Student: The target is a GIY-YIG domain-containing protein from a Dehalococcoidia bacterium: MAETPTISWAGTSGEKYLYWIYAIGTSFKAEPGNYIFAKETKPNTWAPVYIGQTGNLSERLNNHDEMPCIKRNGGTHIHAHINNAGETTRLAEERDLVSKWSPPCNG

The starting binder is a nanobody, numbered sequentially along its chain: QVQLVESGGGLVQAGGSLKVSCAASGRTISNDIVAWFRQAPGKEREFVSGITSGGSTAYADSVKGRFTISRDNTKNTVSLQMDSLKPEDTAVYYCAAVQPDDVTTLTRKSYEYWGQGTQVTVSS

Co-folded model of the target and the binder:
Amino acid sequence: MAETPTISWAGTSGEKYLYWIYAIGTSFKAEPGNYIFAKETKPNTWAPVYIGQTGNLSERLNNHDEMPCIKRNGGTHIHAHINNAGETTRLAEERDLVSKWSPPCNG
Amino acid sequence: QVQLVESGGGLVQAGGSLKVSCAASGRTISNDIVAWFRQAPGKEREFVSGITSGGSTAYADSVKGRFTISRDNTKNTVSLQMDSLKPEDTAVYYCAAVQPDDVTTLTRKSYEYWGQGTQVTVSS
Repeated sequence: MAETPTISWAGTSGEKYLYWIYAIGTSFKAEPGNYIFAKETKPNTWAPVYIGQTGNLSERLNNHDEMPCIKRNGGTHIHAHINNAGETTRLAEERDLVSKWSPPCNG
Repeated sequence: QVQLVESGGGLVQAGGSLKVSCAASGRTISNDIVAWFRQAPGKEREFVSGITSGGSTAYADSVKGRFTISRDNTKNTVSLQMDSLKPEDTAVYYCAAVQPDDVTTLTRKSYEYWGQGTQVTVSS
């Protein structure tokens, strides 16, 4: 994960969260984390398609339930970061981002 | 009028530790994303670590587990604690800052303010 570009996403709280940018299909380690399926709306400008968290990025992102919705809505990339601060923290980040962005594939 | 000034660089033996700090003047960086980059001779400037206003952090794989970024908003500073240093960590270390929008892709070109750099040399 020595990629130069990261990306900052703001939540409703005003908190900013740092993510790495990957193509859909990238293999992930079996680590807990937060993730955003995203589309590029113009160069270096992104919109979220689905926002989530998981105890295991490898398992969750390998065969995601919402992949049909994600593809239909133009998702091309996964933004992700490992987050070992526990499920409560990962859920709080997820809710903060979902509240701000209302991604089309979240619920 | 905005200045970022790095300090704390120097010569250290492999396996040793060093802390570099970035102090800002002319701007309060508490709402900025601040990142450390490094540049070794003959190489491109590369991302090392970043920290948001809320404390969210990122680390390049090459330094994860060895380096720790932190911020102290009362001193308007960001620091990088570098442990278990290796000769390949030898580089000029630069801090950089930007206030992001609601979503901001962060590359070298995204950062608005840059320091002059501090040399870190790790001898074998």

Where do they meet?

Tutor: Mostly along the target's strands. The binder's CDR2 and framework Phe47 cover target Lys16, Tyr17, Leu18 and Trp20. CDR3 makes backbone hydrogen bonds with target Thr6, Ser8 and Ala10, and also reaches target Asn44, Trp46 and the helical Lys100 and Trp101. Every structure and binding outcome here is computed, not measured.

Student: How does the first step, G50D/T52P/D101S/L106F, fare?

Tutor: It is far inferior to the start by the score, and yields no reliable pose. Binder Thr52 originally hydrogen-bonds to the backbone of target Lys16, which proline cannot do. Replacing binder Gly50 also puts a charge near target Leu18. Either could hurt, but the mutations come together, so blame cannot be assigned.

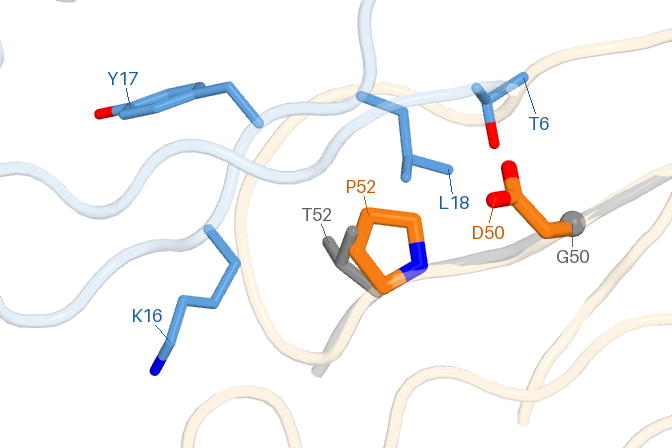
T52P and G50D overlaid on the earlier pose near target Lys16 and Leu18, with old side chains gray, new ones orange and target residues blue. These views use one predicted model apiece and draw its polar contacts as dashes; the text follows the consensus of the predictions, so the two can differ.

Student: What about I51V/T52Y/A58G/L106I?

Tutor: That is computed to be strongly unfavorable, again without a dependable pose. Tyrosine may be too large for binder position 52, and glycine removes the methyl that binder Ala58 rests against target Leu18 and Trp20. The starting design remains the current lead.

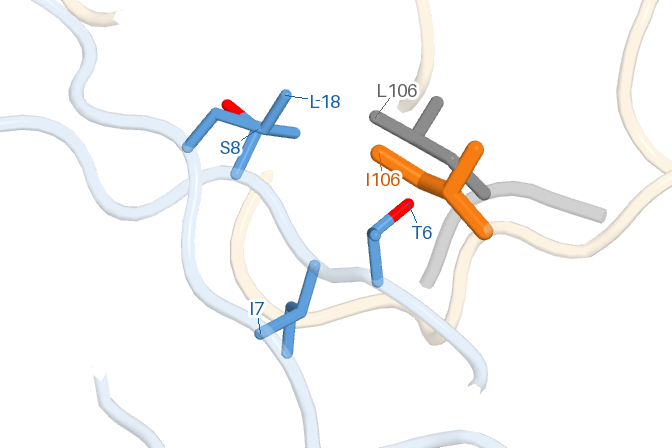
L106I near target Thr6, Ile7, Ser8 and Leu18.

Student: And A58L alone?

Tutor: It is superior by the score and becomes the current lead. Leucine keeps alanine's contacts with target Leu18 and Trp20 and extends to Thr6, while binder Ile33 now also meets Leu18. The larger hydrophobic side chain probably covers this largely nonpolar patch more fully.

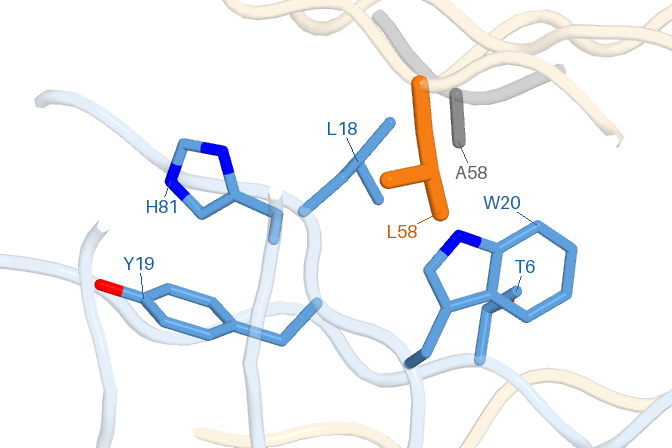
A58L among target Thr6, Leu18, Tyr19 and Trp20.

Student: What does L58V/D102P/T105I/L106M do?

Tutor: The combination is computed to be highly unfavorable, and its placement is uncertain. In the current lead, binder Asp102 forms a salt bridge with target Lys100, and binder Thr105 hydrogen-bonds to target Trp46. Proline has no charge and isoleucine no hydroxyl, so both are suspects, as is the shorter valine.

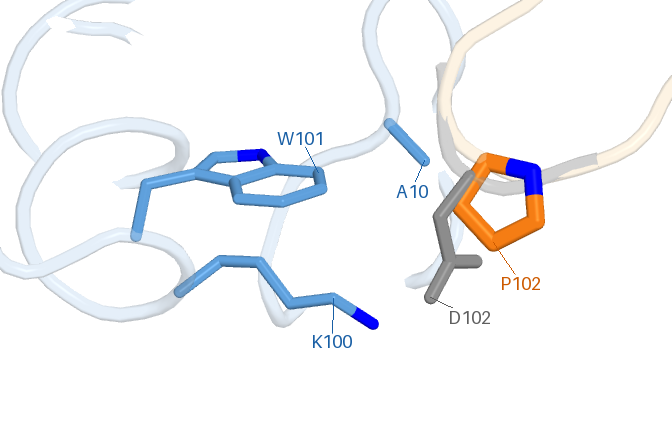
D102P near target Ala10, Lys100 and Trp101.

Student: How does S56Y/P100L/D102H compare?

Tutor: By the score, it is inferior. Binder Tyr56 lies against target Glu15 and Tyr17 but gives up serine's hydrogen bond to the Leu18 backbone. Binder Leu100 trades packing on target Lys16 for a backbone hydrogen bond. Binder His102 holds no lasting contact, losing target Ala10, Lys100 and Trp101, which may outweigh the gains.

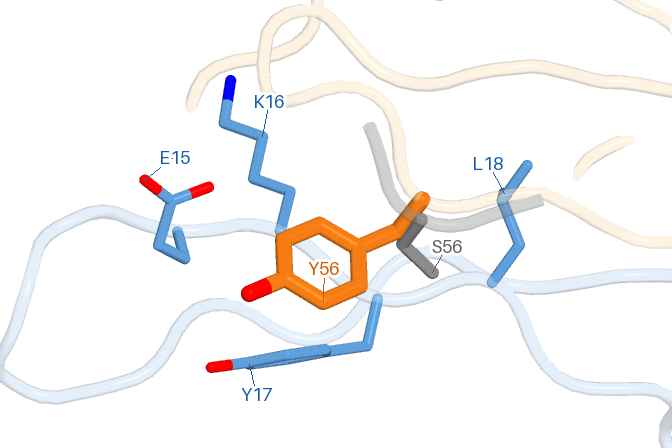
S56Y beside target Glu15, Lys16, Tyr17 and Leu18.

Student: Next is T52S/L58P/Q99N/D102E.

Tutor: This step is far inferior by the score. Binder Ser52 preserves the hydrogen bond to target Lys16, and binder Asn99 adds another. However, binder Pro58 loses target Thr6, and binder Glu102 only grazes target Thr45, with no salt bridge. Those losses may explain the result, though no mutation is isolated.

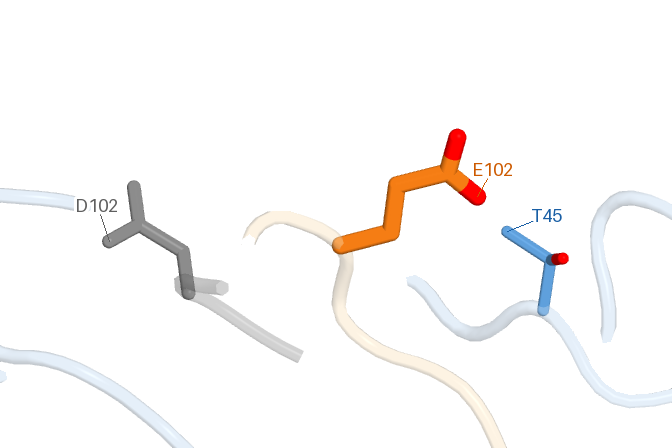
D102E near target Thr45, with the old binder overlaid on the new pose.

Student: What happens with just T52M?

Tutor: It is computed to be strongly unfavorable. Methionine still lies against target Lys16, Tyr17 and Leu18, but threonine's hydrogen bond to the Lys16 backbone disappears. New contacts elsewhere, including a salt bridge from binder Lys64 to target Glu31, do not compensate. A small hydroxyl side chain seems to suit this stretch of backbone.

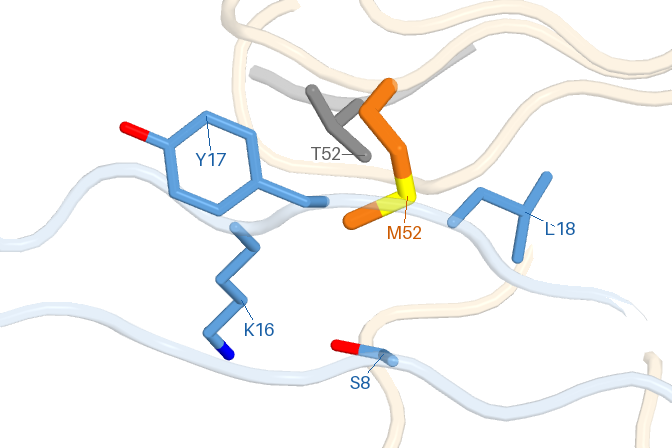
T52M beside target Ser8, Lys16, Tyr17 and Leu18.

Student: And D102V by itself?

Tutor: The score puts it far below the current lead. Valine keeps none of aspartate's contacts with target Ala10, Lys100 and Trp101. The neighbors change partners too: binder Thr104 loses its backbone bond to target Ser8, while binder Val103 and Thr105 gain backbone bonds to target Trp46 and Asn44. The acid probably anchors this part of CDR3.

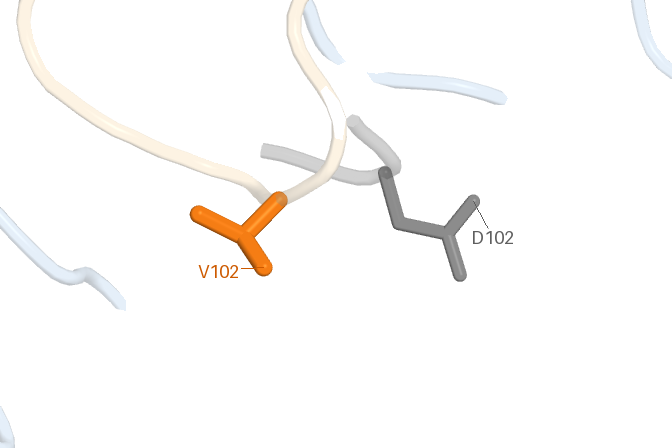
D102V, with the old binder overlaid on the new pose and no target residue close enough to draw.

Student: Where does T28S/D102E/T107W land?

Tutor: It is computed to be favorable, and all three mutations carry forward. Binder Thr107 only brushed target Pro5, whereas tryptophan spreads over target Glu3, Pro5 and Asn44 and hydrogen-bonds to Asn44. Binder Glu102 keeps the salt bridge to target Lys100 this time, though it loses Trp101 and the backbone bond to Ala10. Binder position 28 stays out of contact. The broad indole ring is a plausible source of the gain, but is not tested alone.

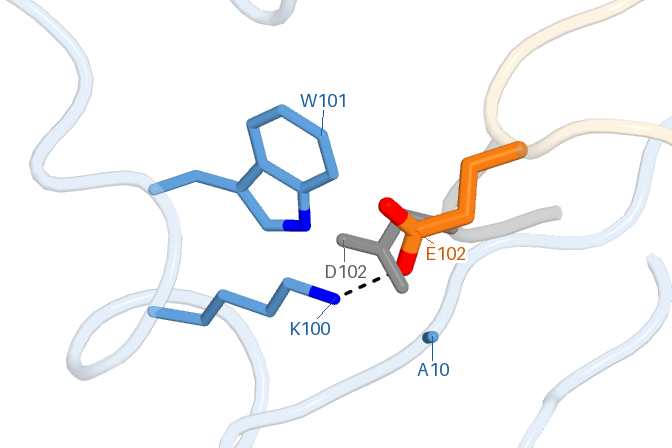
D102E near target Ala10, Lys100 and Trp101.

Student: What is the effect of K109N?

Tutor: It is about level by the score, so the current lead stays. Neither lysine nor asparagine at this binder position makes steady contact with the target. Binder Glu102 picks up target Trp101, without a clear benefit.

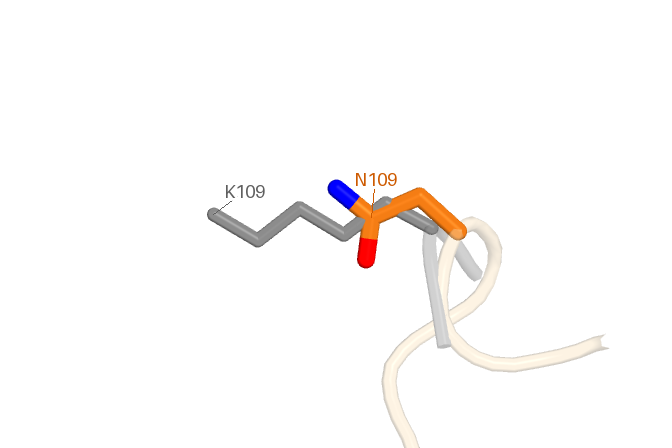
K109N, with no target residue close enough to draw.

Student: How about T104R/L106F/R108L?

Tutor: That is far inferior by the score, with no trustworthy pose. Binder Thr104 sits close to target Thr6, Ile7, Asn44 and Thr45, where arginine may lack room. Binder Leu106 pairs with the backbone of target Thr6, and binder Arg108 with target Glu3. Their replacements could still make backbone bonds, so side-chain fit may be the problem.

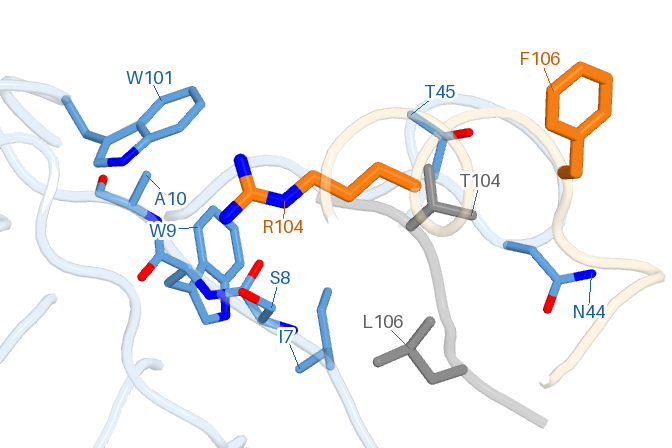
L106F and T104R overlaid on the earlier pose near target Ile7, Ser8, Asn44 and Thr45.

Student: And L58Y/W107N/R108K?

Tutor: These mutations are computed to be very unfavorable, and the binder has no convincing placement. Asparagine offers much less surface than binder Trp107 lays over target Glu3 and Pro5. Tyrosine might also overfill the space binder Leu58 occupies by target Leu18 and Trp20. Both explanations are tentative.

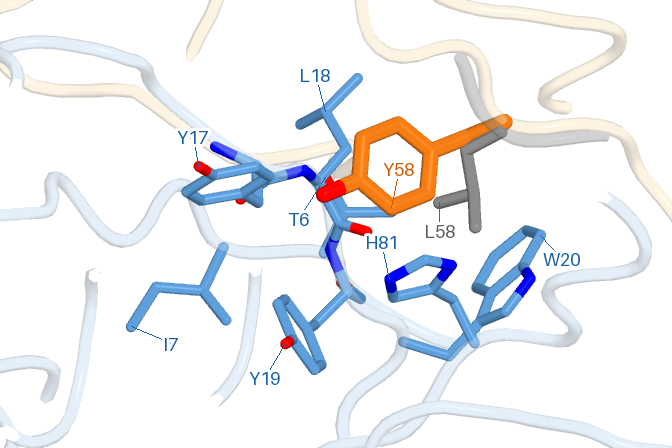
L58Y overlaid on the earlier pose near target Thr6, Leu18 and Trp20.

Student: What comes of Y59D/D101R/V103G/K109N?

Tutor: This design is superior by the score and takes over as the current lead. Binder Gly103 gives up valine's packing on target Trp9 and Trp101, keeps the backbone bond to Trp46 and adds one to Ser8. Glycine may let the loop settle closer to both strands. Binder Glu102 also gains a hydrogen bond to the target's Ala10 backbone, and binder Ser56 switches its bond from target Leu18 to Lys16. The other mutated positions make little or no contact, though they could act indirectly, so glycine cannot take sole credit.

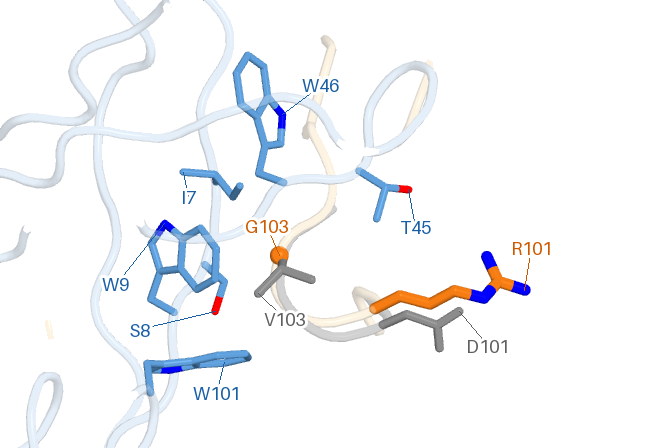
V103G and D101R near target Ser8, Trp9, Trp46 and Trp101.

Student: How is I33R/G54F/L106Y/R108L judged?

Tutor: As far inferior by the score, and no pose is dependable. Arginine brings charge to where binder Ile33 rests on target Leu18. Aromatic rings replace binder Gly54, near target Glu15, and binder Leu106, beside target Thr6, while binder position 108 loses its positive charge near target Glu3. Any of these could contribute.

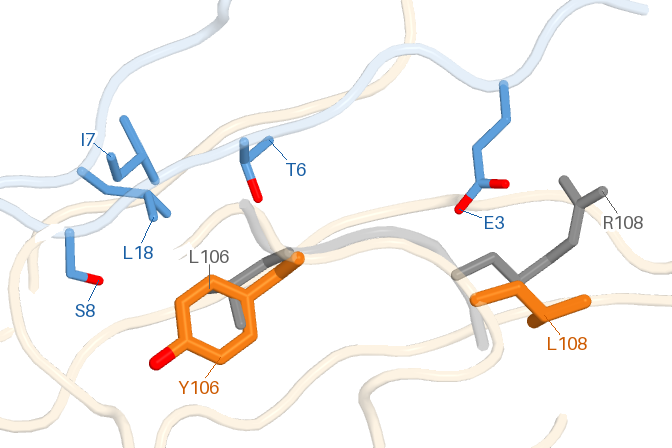
L106Y and R108L near target Glu3, Thr6, Ile7 and Leu18.

Student: What about S53T?

Tutor: It is computed to be roughly neutral and is not kept. Both residues only skim target Lys16, so the extra methyl apparently has little to do.

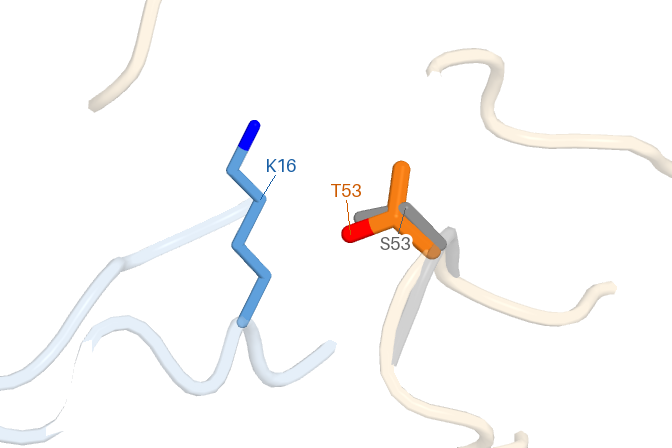
S53T near target Lys16.

Student: And G54Q/T104R/T105I/R108K?

Tutor: The set is computed to be strongly unfavorable, with the pose left uncertain. Binder Thr105 nestles against target Pro5, Ile21 and Asn44 and hydrogen-bonds to Asn44 and Trp46. Isoleucine is similarly branched but lacks the hydroxyl. Arginine at binder position 104 may again cause crowding, although the contacts cannot settle the cause.

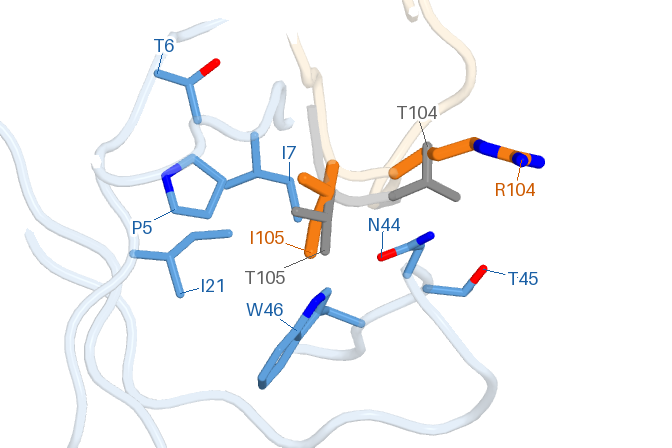
T105I and T104R near target Pro5, Ile21, Asn44 and Trp46.

Student: How does L58P/D59Y/E102D/G103V do?

Tutor: It is far inferior by the score. Three mutations restore starting residues. Binder Asp102 retains the salt bridge and Tyr59 remains marginal, while binder Val103 regains packing on target Ile7, Trp9 and Trp101 but loses the backbone bonds to Ser8 and Trp46. Binder Pro58 loses target Thr6 and Tyr19. The losses at 58 and 103 are both plausible causes.

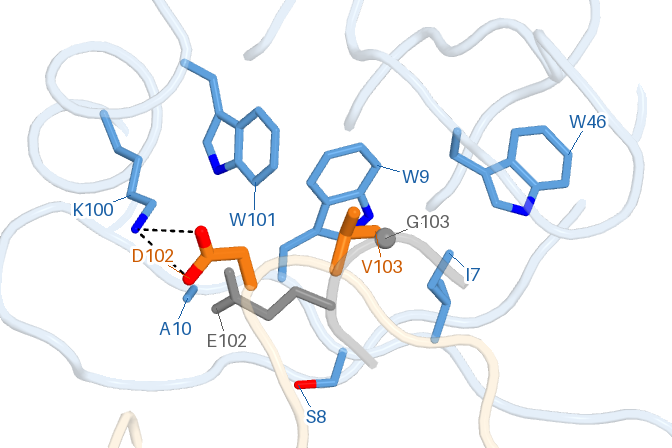
E102D and G103V near target Ser8, Ala10, Trp46 and Lys100.

Student: Which design is best overall?

Tutor: The one from step 13, carrying T28S/A58L/Y59D/D101R/D102E/V103G/T107W/K109N. It is far superior to the start by the score, and its interface is predicted with confidence.

Its sequence is: QVQLVESGGGLVQAGGSLKVSCAASGRSISNDIVAWFRQAPGKEREFVSGITSGGSTLDADSVKGRFTISRDNTKNTVSLQMDSLKPEDTAVYYCAAVQPREGTTLWRNSYEYWGQGTQVTVSS

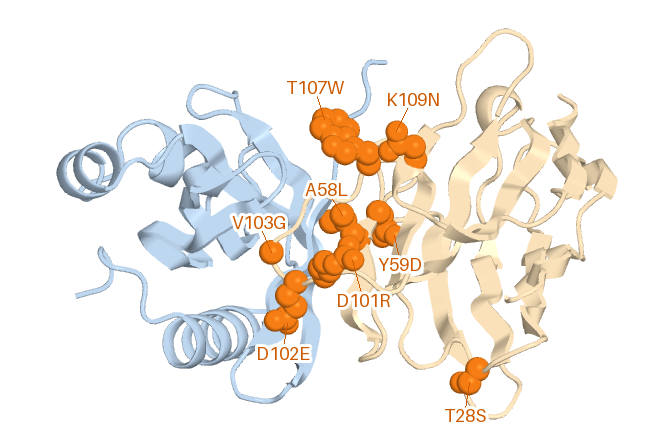
The whole final complex, with the target pale blue, the binder pale orange and side chains that differ from the start as orange spheres.

Student: So what does this target want from a binder?

Tutor: The predictions favor leucine at binder position 58, joining Ile33 and Phe47 over the target's Leu18 and Trp20 patch. They favor a small hydroxyl residue at binder position 52, bonded to the target's Lys16 backbone, and an acid at binder position 102 that reaches target Lys100. Those preferences have support from single mutations.

With less certainty, they favor a CDR3 that hugs the target's backbone: Gly103 pairing with target Ser8 and Trp46, Thr105 bonding to target Asn44 and Trp46, Leu106 beside target Thr6, and Trp107 and Arg108 covering target Pro5 and Glu3.

They argue against methionine at binder position 52 and against losing the acid at 102. Proline at 58, arginine at 104, isoleucine at 105 and replacements of Leu106 also look risky, though each appears only alongside other mutations.